# Mutating a nanobody against a cullin neddylation domain

The target is a cullin neddylation domain-containing protein from Kingdonia uniflora.

Target sequence: MDFFEFNSKFTHTRTELKTPLLLTEEERWDKKTRIFEFINQNKTSEIDAMIIKVMKNHKVLAHQQLAKCVIELSKTFQPDEETIKKRIESLIEHRYMRRDELNDRKYWYVP

Starting nanobody, numbered sequentially along the chain: DVQLQASGGGSVQAGGSLRLSCVASQNISNFLFMGWYRQVPGSQRERVALISNGITVYAGSVEGRFTISRDNAKNSIYLQMNNLKPEDSAVYYCRAEDDDGYWGQGTQVTVSS

Predicted complex (target, then binder):
Amino acid sequence: MDFFEFNSKFTHTRTELKTPLLLTEEERWDKKTRIFEFINQNKTSEIDAMIIKVMKNHKVLAHQQLAKCVIELSKTFQPDEETIKKRIESLIEHRYMRRDELNDRKYWYVP
Amino acid sequence: DVQLQASGGGSVQAGGSLRLSCVASQNISNFLFMGWYRQVPGSQRERVALISNGITVYAGSVEGRFTISRDNAKNSIYLQMNNLKPEDSAVYYCRAEDDDGYWGQGTQVTVSS
Repeated sequence: MDFFEFNSKFTHTRTELKTPLLLTEEERWDKKTRIFEFINQNKTSEIDAMIIKVMKNHKVLAHQQLAKCVIELSKTFQPDEETIKKRIESLIEHRYMRRDELNDRKYWYVP
Repeated sequence: DVQLQASGGGSVQAGGSLRLSCVASQNISNFLFMGWYRQVPGSQRERVALISNGITVYAGSVEGRFTISRDNAKNSIYLQMNNLKPEDSAVYYCRAEDDDGYWGQGTQVTVSS
């Protein structure tokens, strides 16, 4: 069965190929995009959860200490430094943690 | 100059138990984490169990059978290994981490069928 053949809406494509399980090219592309976003959200959630868990247990950590813990304590994969940095910035923005007033590479857990 | 001294390895039959100990020369409350790794000849060293304050992590292959614990008063961590399998045979290494990483000498664990 070819998964590239699907029923589609008026606004997307005029071609209608009728078999069970077949998608139009646009529906197939949109499905692939949704799967990719789901995978990325799951990895992001795991990293965020680990950062919060580490910060809750240590209360205050320098950036390098936090990154080292996240990398070494991760069970399923080892995120790179840039990814960890982006997640830290997001968690600060959402007020799960904050930067130290004198050293912006030092973080505090926010209950 | 952190020294880590691992002990408790040995030979056991499958299904048996062993308890590994690792004593540090410094106050272990100062480390970011400590733990156990293992290595079979020809393979990379793999994480077995880590402890960081109240956080513990286990390799999937040992989860439910192995337990890491920490005793700050004795400057020690332990690995209780239950229901041992031949696949658990390896040299087990203690690790501690602060700004630098430290390794103990290994202790051999051999599990017979």

All structures and mutation effects here are computational predictions, not measurements.

## 1. L32→A and F33→W

The starting nanobody is the first reference. In its CDR1, L32 rests against target Q65 and C69, and F33 against target E72, all helical residues. What this double mutation does to predicted binding is reduce it sharply.

The variant cannot be placed reliably on the target. Alanine may leave a gap, or tryptophan may crowd the helix, but their effects cannot be separated.

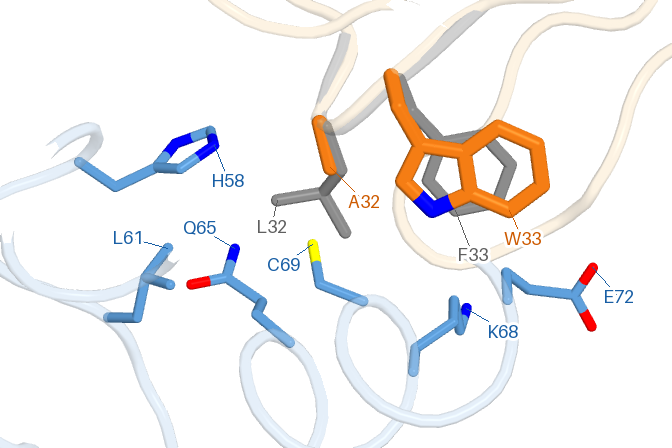
L32→A and F33→W overlaid on the reference pose, with old side chains gray, new ones orange, and target H58, L61, Q65, K68, C69 and E72 blue. In every panel, a dashed line is a polar contact in that particular model; a bond that most other predictions lack is treated as absent in the text.

## 2. L32→M

Binder L32, which touches target Q65 and C69, now changes alone. The predicted verdict is a severely impaired binder.

Methionine reaches the same residues, and binder N53 gains contact with target N57. However, binder R95 loses its salt bridge to target E72, and binder D98 its backbone hydrogen bond to target K68. A flexible, unbranched chain may seat the loops differently on the helix.

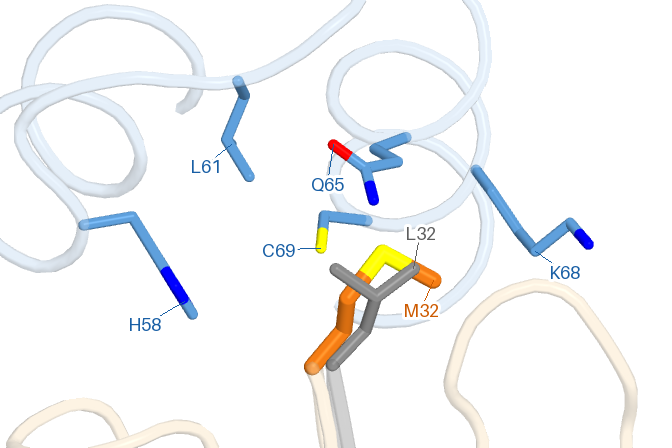
L32→M beside target Q65, K68 and C69.

## 3. S52→T

In CDR2, S52 hydrogen-bonds to target H58 and touches target L73. Should threonine be adopted, the target is expected to be held more weakly.

T52 keeps the L73 contact but loses the hydrogen bond. Its extra methyl group probably keeps the hydroxyl from pointing at the histidine.

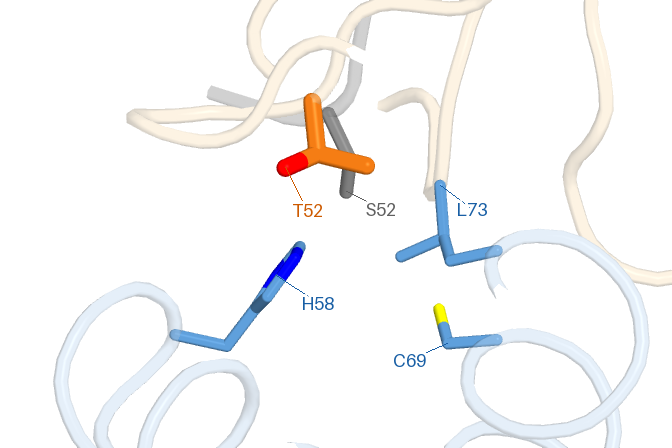
S52→T with target H58, C69 and L73.

## 4. L32→I and N53→Q

Binder L32 lies against target Q65 and C69, while N53 in CDR2 hydrogen-bonds to the backbone of target N57. The pair's effect on predicted binding is to improve it, and this variant becomes the reference.

I32 keeps both partners and adds target K68. Q53 trades the hydrogen bond for packing against target N57 and H58, plausibly through its longer reach. Either mutation could account for the gain in this comparison.

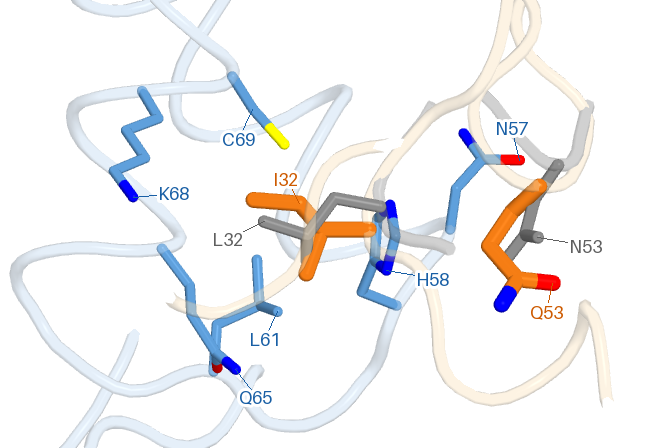
L32→I and N53→Q near target N57, H58, Q65, K68 and C69.

## 5. I55→E and Y58→D

In CDR2, I55 nestles among target K53, V54, N57 and L73, whereas Y58 only grazes target K75. The computed verdict is a much poorer binder.

No dependable binding arrangement emerges. Burying a carboxylate beside the target's valine and leucine is likely to be costly, although Y58→D may also contribute.

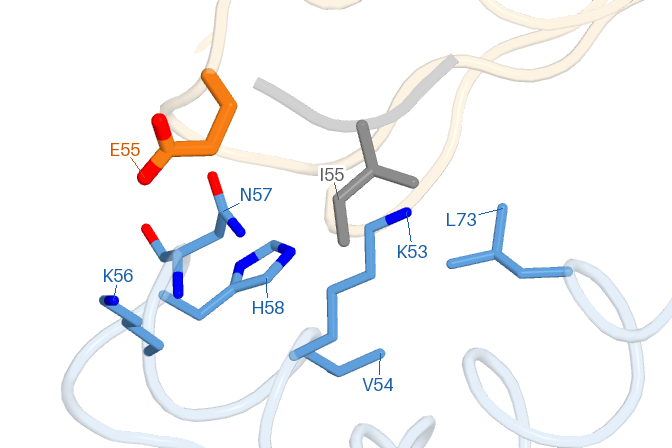
I55→E overlaid on the reference pose, near target K53, V54, N57 and L73.

## 6. V57→F

In the reference, V57 of CDR2 touches target L73 and K75, where a helix gives way to a loop. With phenylalanine, the target is predicted to be held more tightly, so the mutation is carried forward.

F57 has the same partners, and framework R47 gains packing against target E72. The ring probably covers the leucine and the lysine's hydrocarbon stem more fully than valine does.

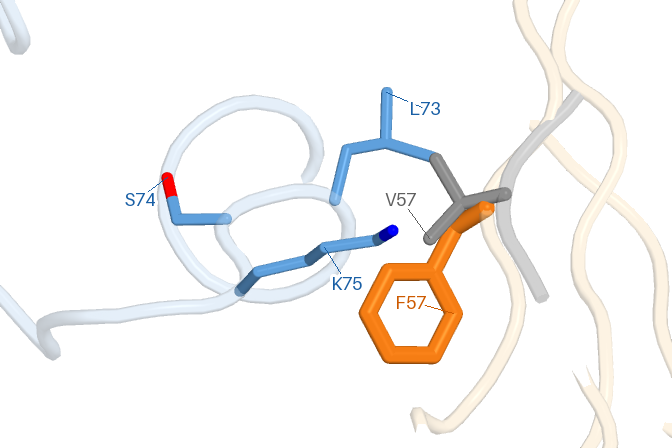
V57→F beside target L73, S74 and K75.

## 7. I55→F

Phenylalanine replaces binder I55 in its niche among target K53, V54, N57 and L73. What this does to modelled binding is weaken it greatly.

The variant's placement is too uncertain to assign contacts. Hydrophobicity alone appears insufficient here, perhaps because a broad ring cannot fit where isoleucine does.

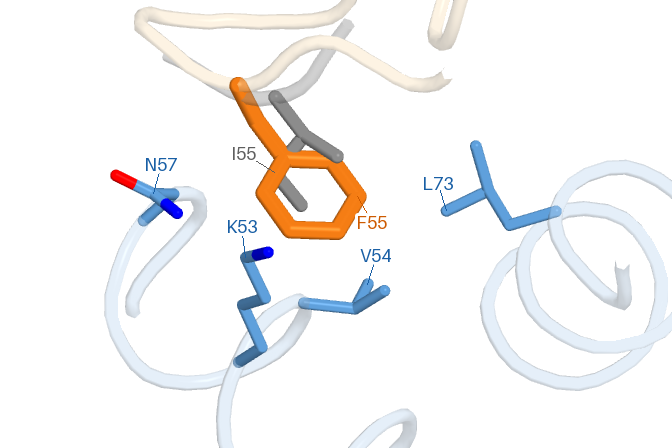
I55→F with target K53, V54, N57 and L73.

## 8. F57→N

Binder F57, which covers target L73 and K75, becomes a small, polar asparagine. The prediction is an impaired binder.

The asparagine touches L73 and hydrogen-bonds to its backbone, but leaves K75. Elsewhere, binder F33 and R47 gain interactions, while binder I32 loses target K68 and C69, and framework Y37 loses its hydrogen bond to target E72. The new interactions apparently do not repay these losses.

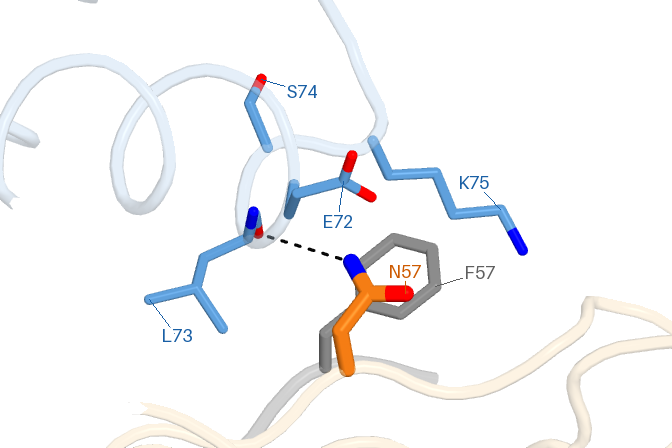
F57→N near target E72, L73, S74 and K75.

## 9. D100→G

D100 in CDR3 makes only glancing contact with target K68. Should glycine replace it, the computed hold on the target becomes far weaker.

G100 has no persistent partner on the target. Binder Y37 and R95 lose their bonds to target E72, while binder R47 gains a salt bridge to E72 but loses its hydrogen bond to the backbone of target S74. Glycine may loosen CDR3, suggesting that a peripheral residue can support its neighbors' contacts.

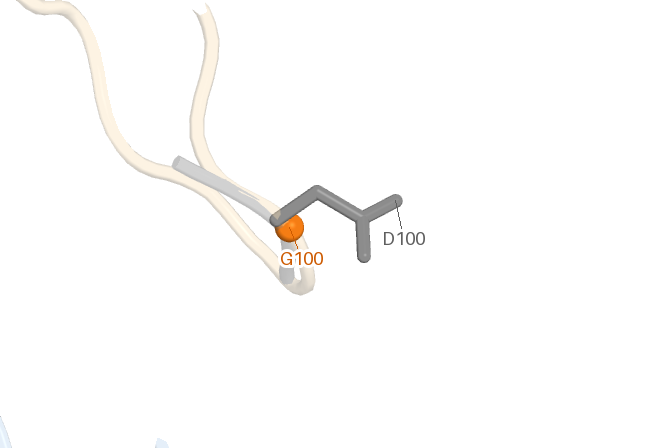
D100→G, with no target residue near enough to draw.

## 10. I32→L

Binder I32, in contact with target Q65, K68 and C69, reverts to leucine. What this does to predicted binding is essentially nothing, and the reference keeps I32.

Leucine retains Q65 and C69, but neither it nor binder F33 now rests against K68. That packing seems dispensable, which points to N53→Q as the likelier source of the gain in variant 4.

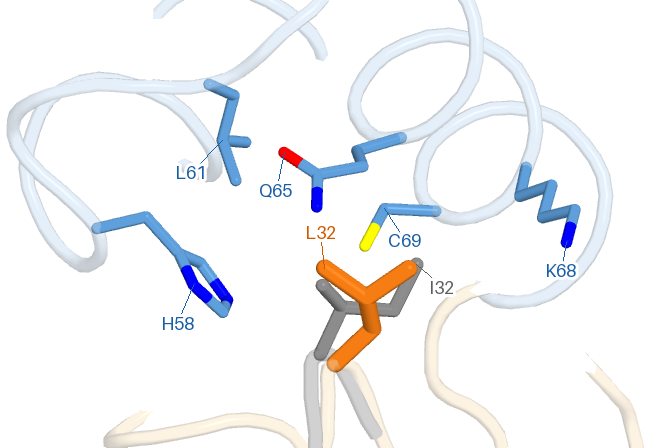
I32→L beside target Q65, K68 and C69.

## 11. L50→I

L50 in CDR2 sits against target E72 and L73. For isoleucine, the predicted verdict is an improved binder, which becomes the reference.

I50 keeps both partners, while binder F33 gains packing against target C69 and binder Y37 against target E72. Moving the branch closer to the backbone may let these aromatic residues settle onto the helix.

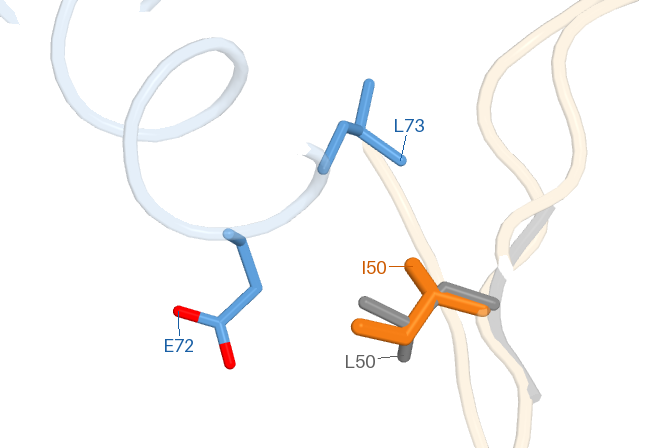
L50→I with target E72 and L73.

## 12. F57→W

Binder F57, lying over target L73 and K75, grows to tryptophan. Should this mutation be adopted, a weaker grip on the target is predicted.

W57 touches the same residues, but binder Y37 loses its packing against target E72. The larger ring may nudge the binder out of position without finding another partner.

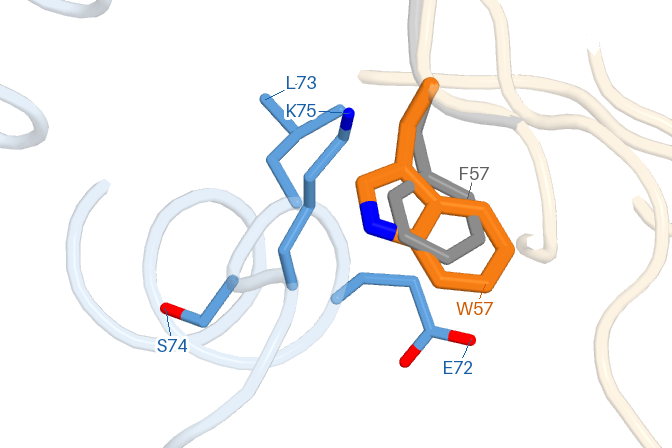
F57→W near target E72, L73, S74 and K75.

## 13. R95→S

R95 in CDR3 forms a salt bridge with target E72. The effect of serine on computed binding is to reduce it drastically.

S95 makes no lasting target contact, and binder D98 loses its backbone hydrogen bond to target K68. Serine has neither the charge nor the length to pair with the glutamate, which probably explains the loss.

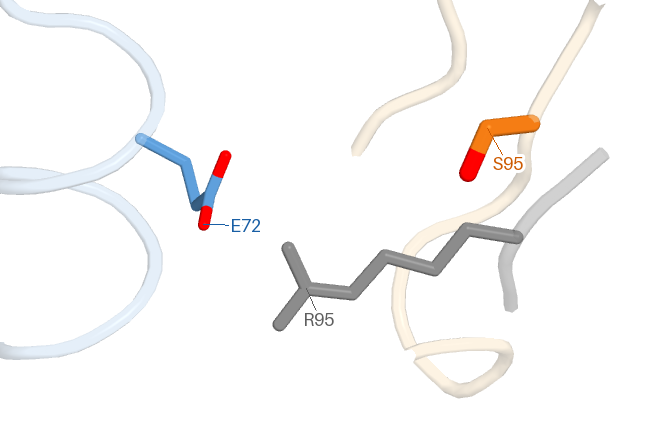
R95→S with target E72.

## 14. R95→G

The same binder arginine, paired with target E72, now loses its side chain altogether. The modelled verdict is a greatly impaired binder.

The salt bridge disappears, and binder I32 shifts from target K68 to target H58 and L61. Binder Q53 and E97 lose packing against target N57 and K68, respectively. Both replacements of R95 suggest that its charge pair helps anchor the interface.

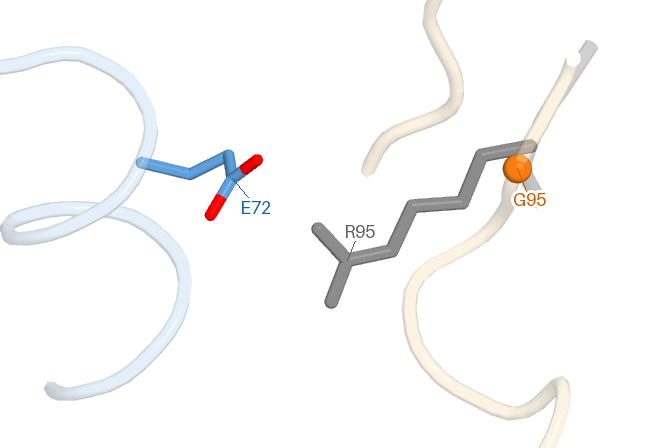
R95→G with target E72.

## 15. F57→N

Asparagine again replaces binder F57 over target L73 and K75, this time in a reference carrying I50. If it is adopted, the target is expected to be held far more weakly.

The asparagine touches both residues and hydrogen-bonds to the L73 backbone, while binder Y37 loses packing against target E72. In both backgrounds, a small amide seems a poor substitute for the ring's nonpolar surface.

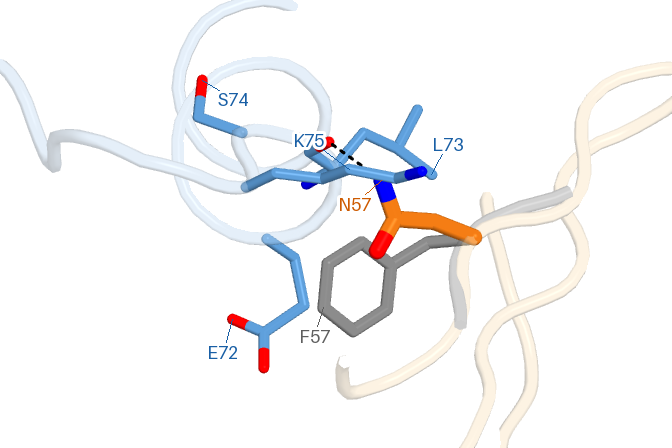
F57→N beside target E72, L73, S74 and K75.

## 16. G54→A

G54 in CDR2 only brushes target N57. What an added methyl group does to predicted binding is cut it severely.

The complex has no well-defined arrangement, and so slight an original contact does not explain why. The loop may need a backbone conformation that favors glycine, or there may be no room for a side chain.

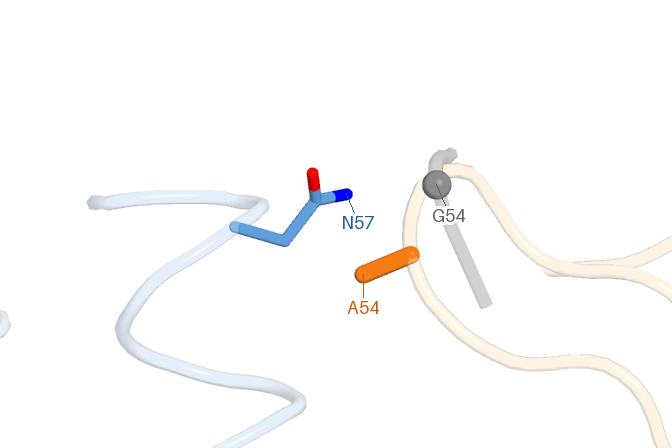
G54→A near target N57.

## 17. I55→N

Binder I55, surrounded by target K53, V54, N57 and L73, becomes a polar residue of similar size. The predicted verdict is a much weaker binder.

N55 hydrogen-bonds to target N57 and still touches L73, but gives up K53 and V54. Binder Y37 also loses packing against target E72. Together, the variants at this position suggest a need for both nonpolar character and a compact shape.

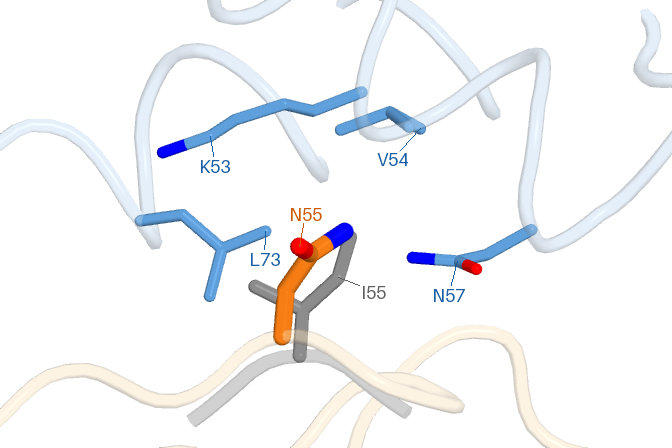
I55→N among target K53, V54, N57 and L73.

## The best design and what the target favors

The best design is variant 11, which carries L32→I, L50→I, N53→Q and V57→F and is predicted to bind far better than the starting nanobody.

Final sequence: DVQLQASGGGSVQAGGSLRLSCVASQNISNFIFMGWYRQVPGSQRERVAIISQGITFYAGSVEGRFTISRDNAKNSIYLQMNNLKPEDSAVYYCRAEDDDGYWGQGTQVTVSS

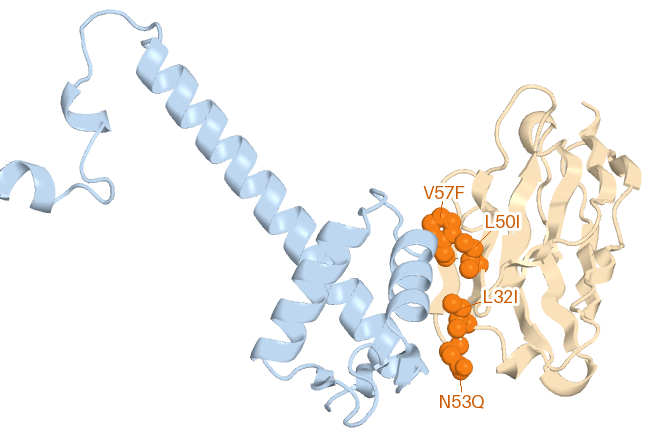
The final complex, with the target pale blue, the binder pale orange and the side chains that differ from the start as orange spheres.

The predictions favor closely fitted nonpolar side chains around target L73: isoleucine at binder positions 50 and 55, and phenylalanine at 57. Nearby in CDR2, they favor serine at 52 to bond with target H58, glycine at 54 and probably glutamine at 53. Binder position 32 accepts isoleucine or leucine against target Q65 and C69.

They also favor preserving the polar network, in which binder R95, Y37 and R47 converge on target E72, apparently with indirect support from D100. Binder E97, D98 and D99 engage target K68, and binder E63 pairs with target K75, though no variant mutates these four.

The changes to avoid in the binder, on these predictions, are polar residues at 55 or 57, excess bulk at 52, 54, 55 or 57, methionine at 32, and stripping the side chain from R95 or D100.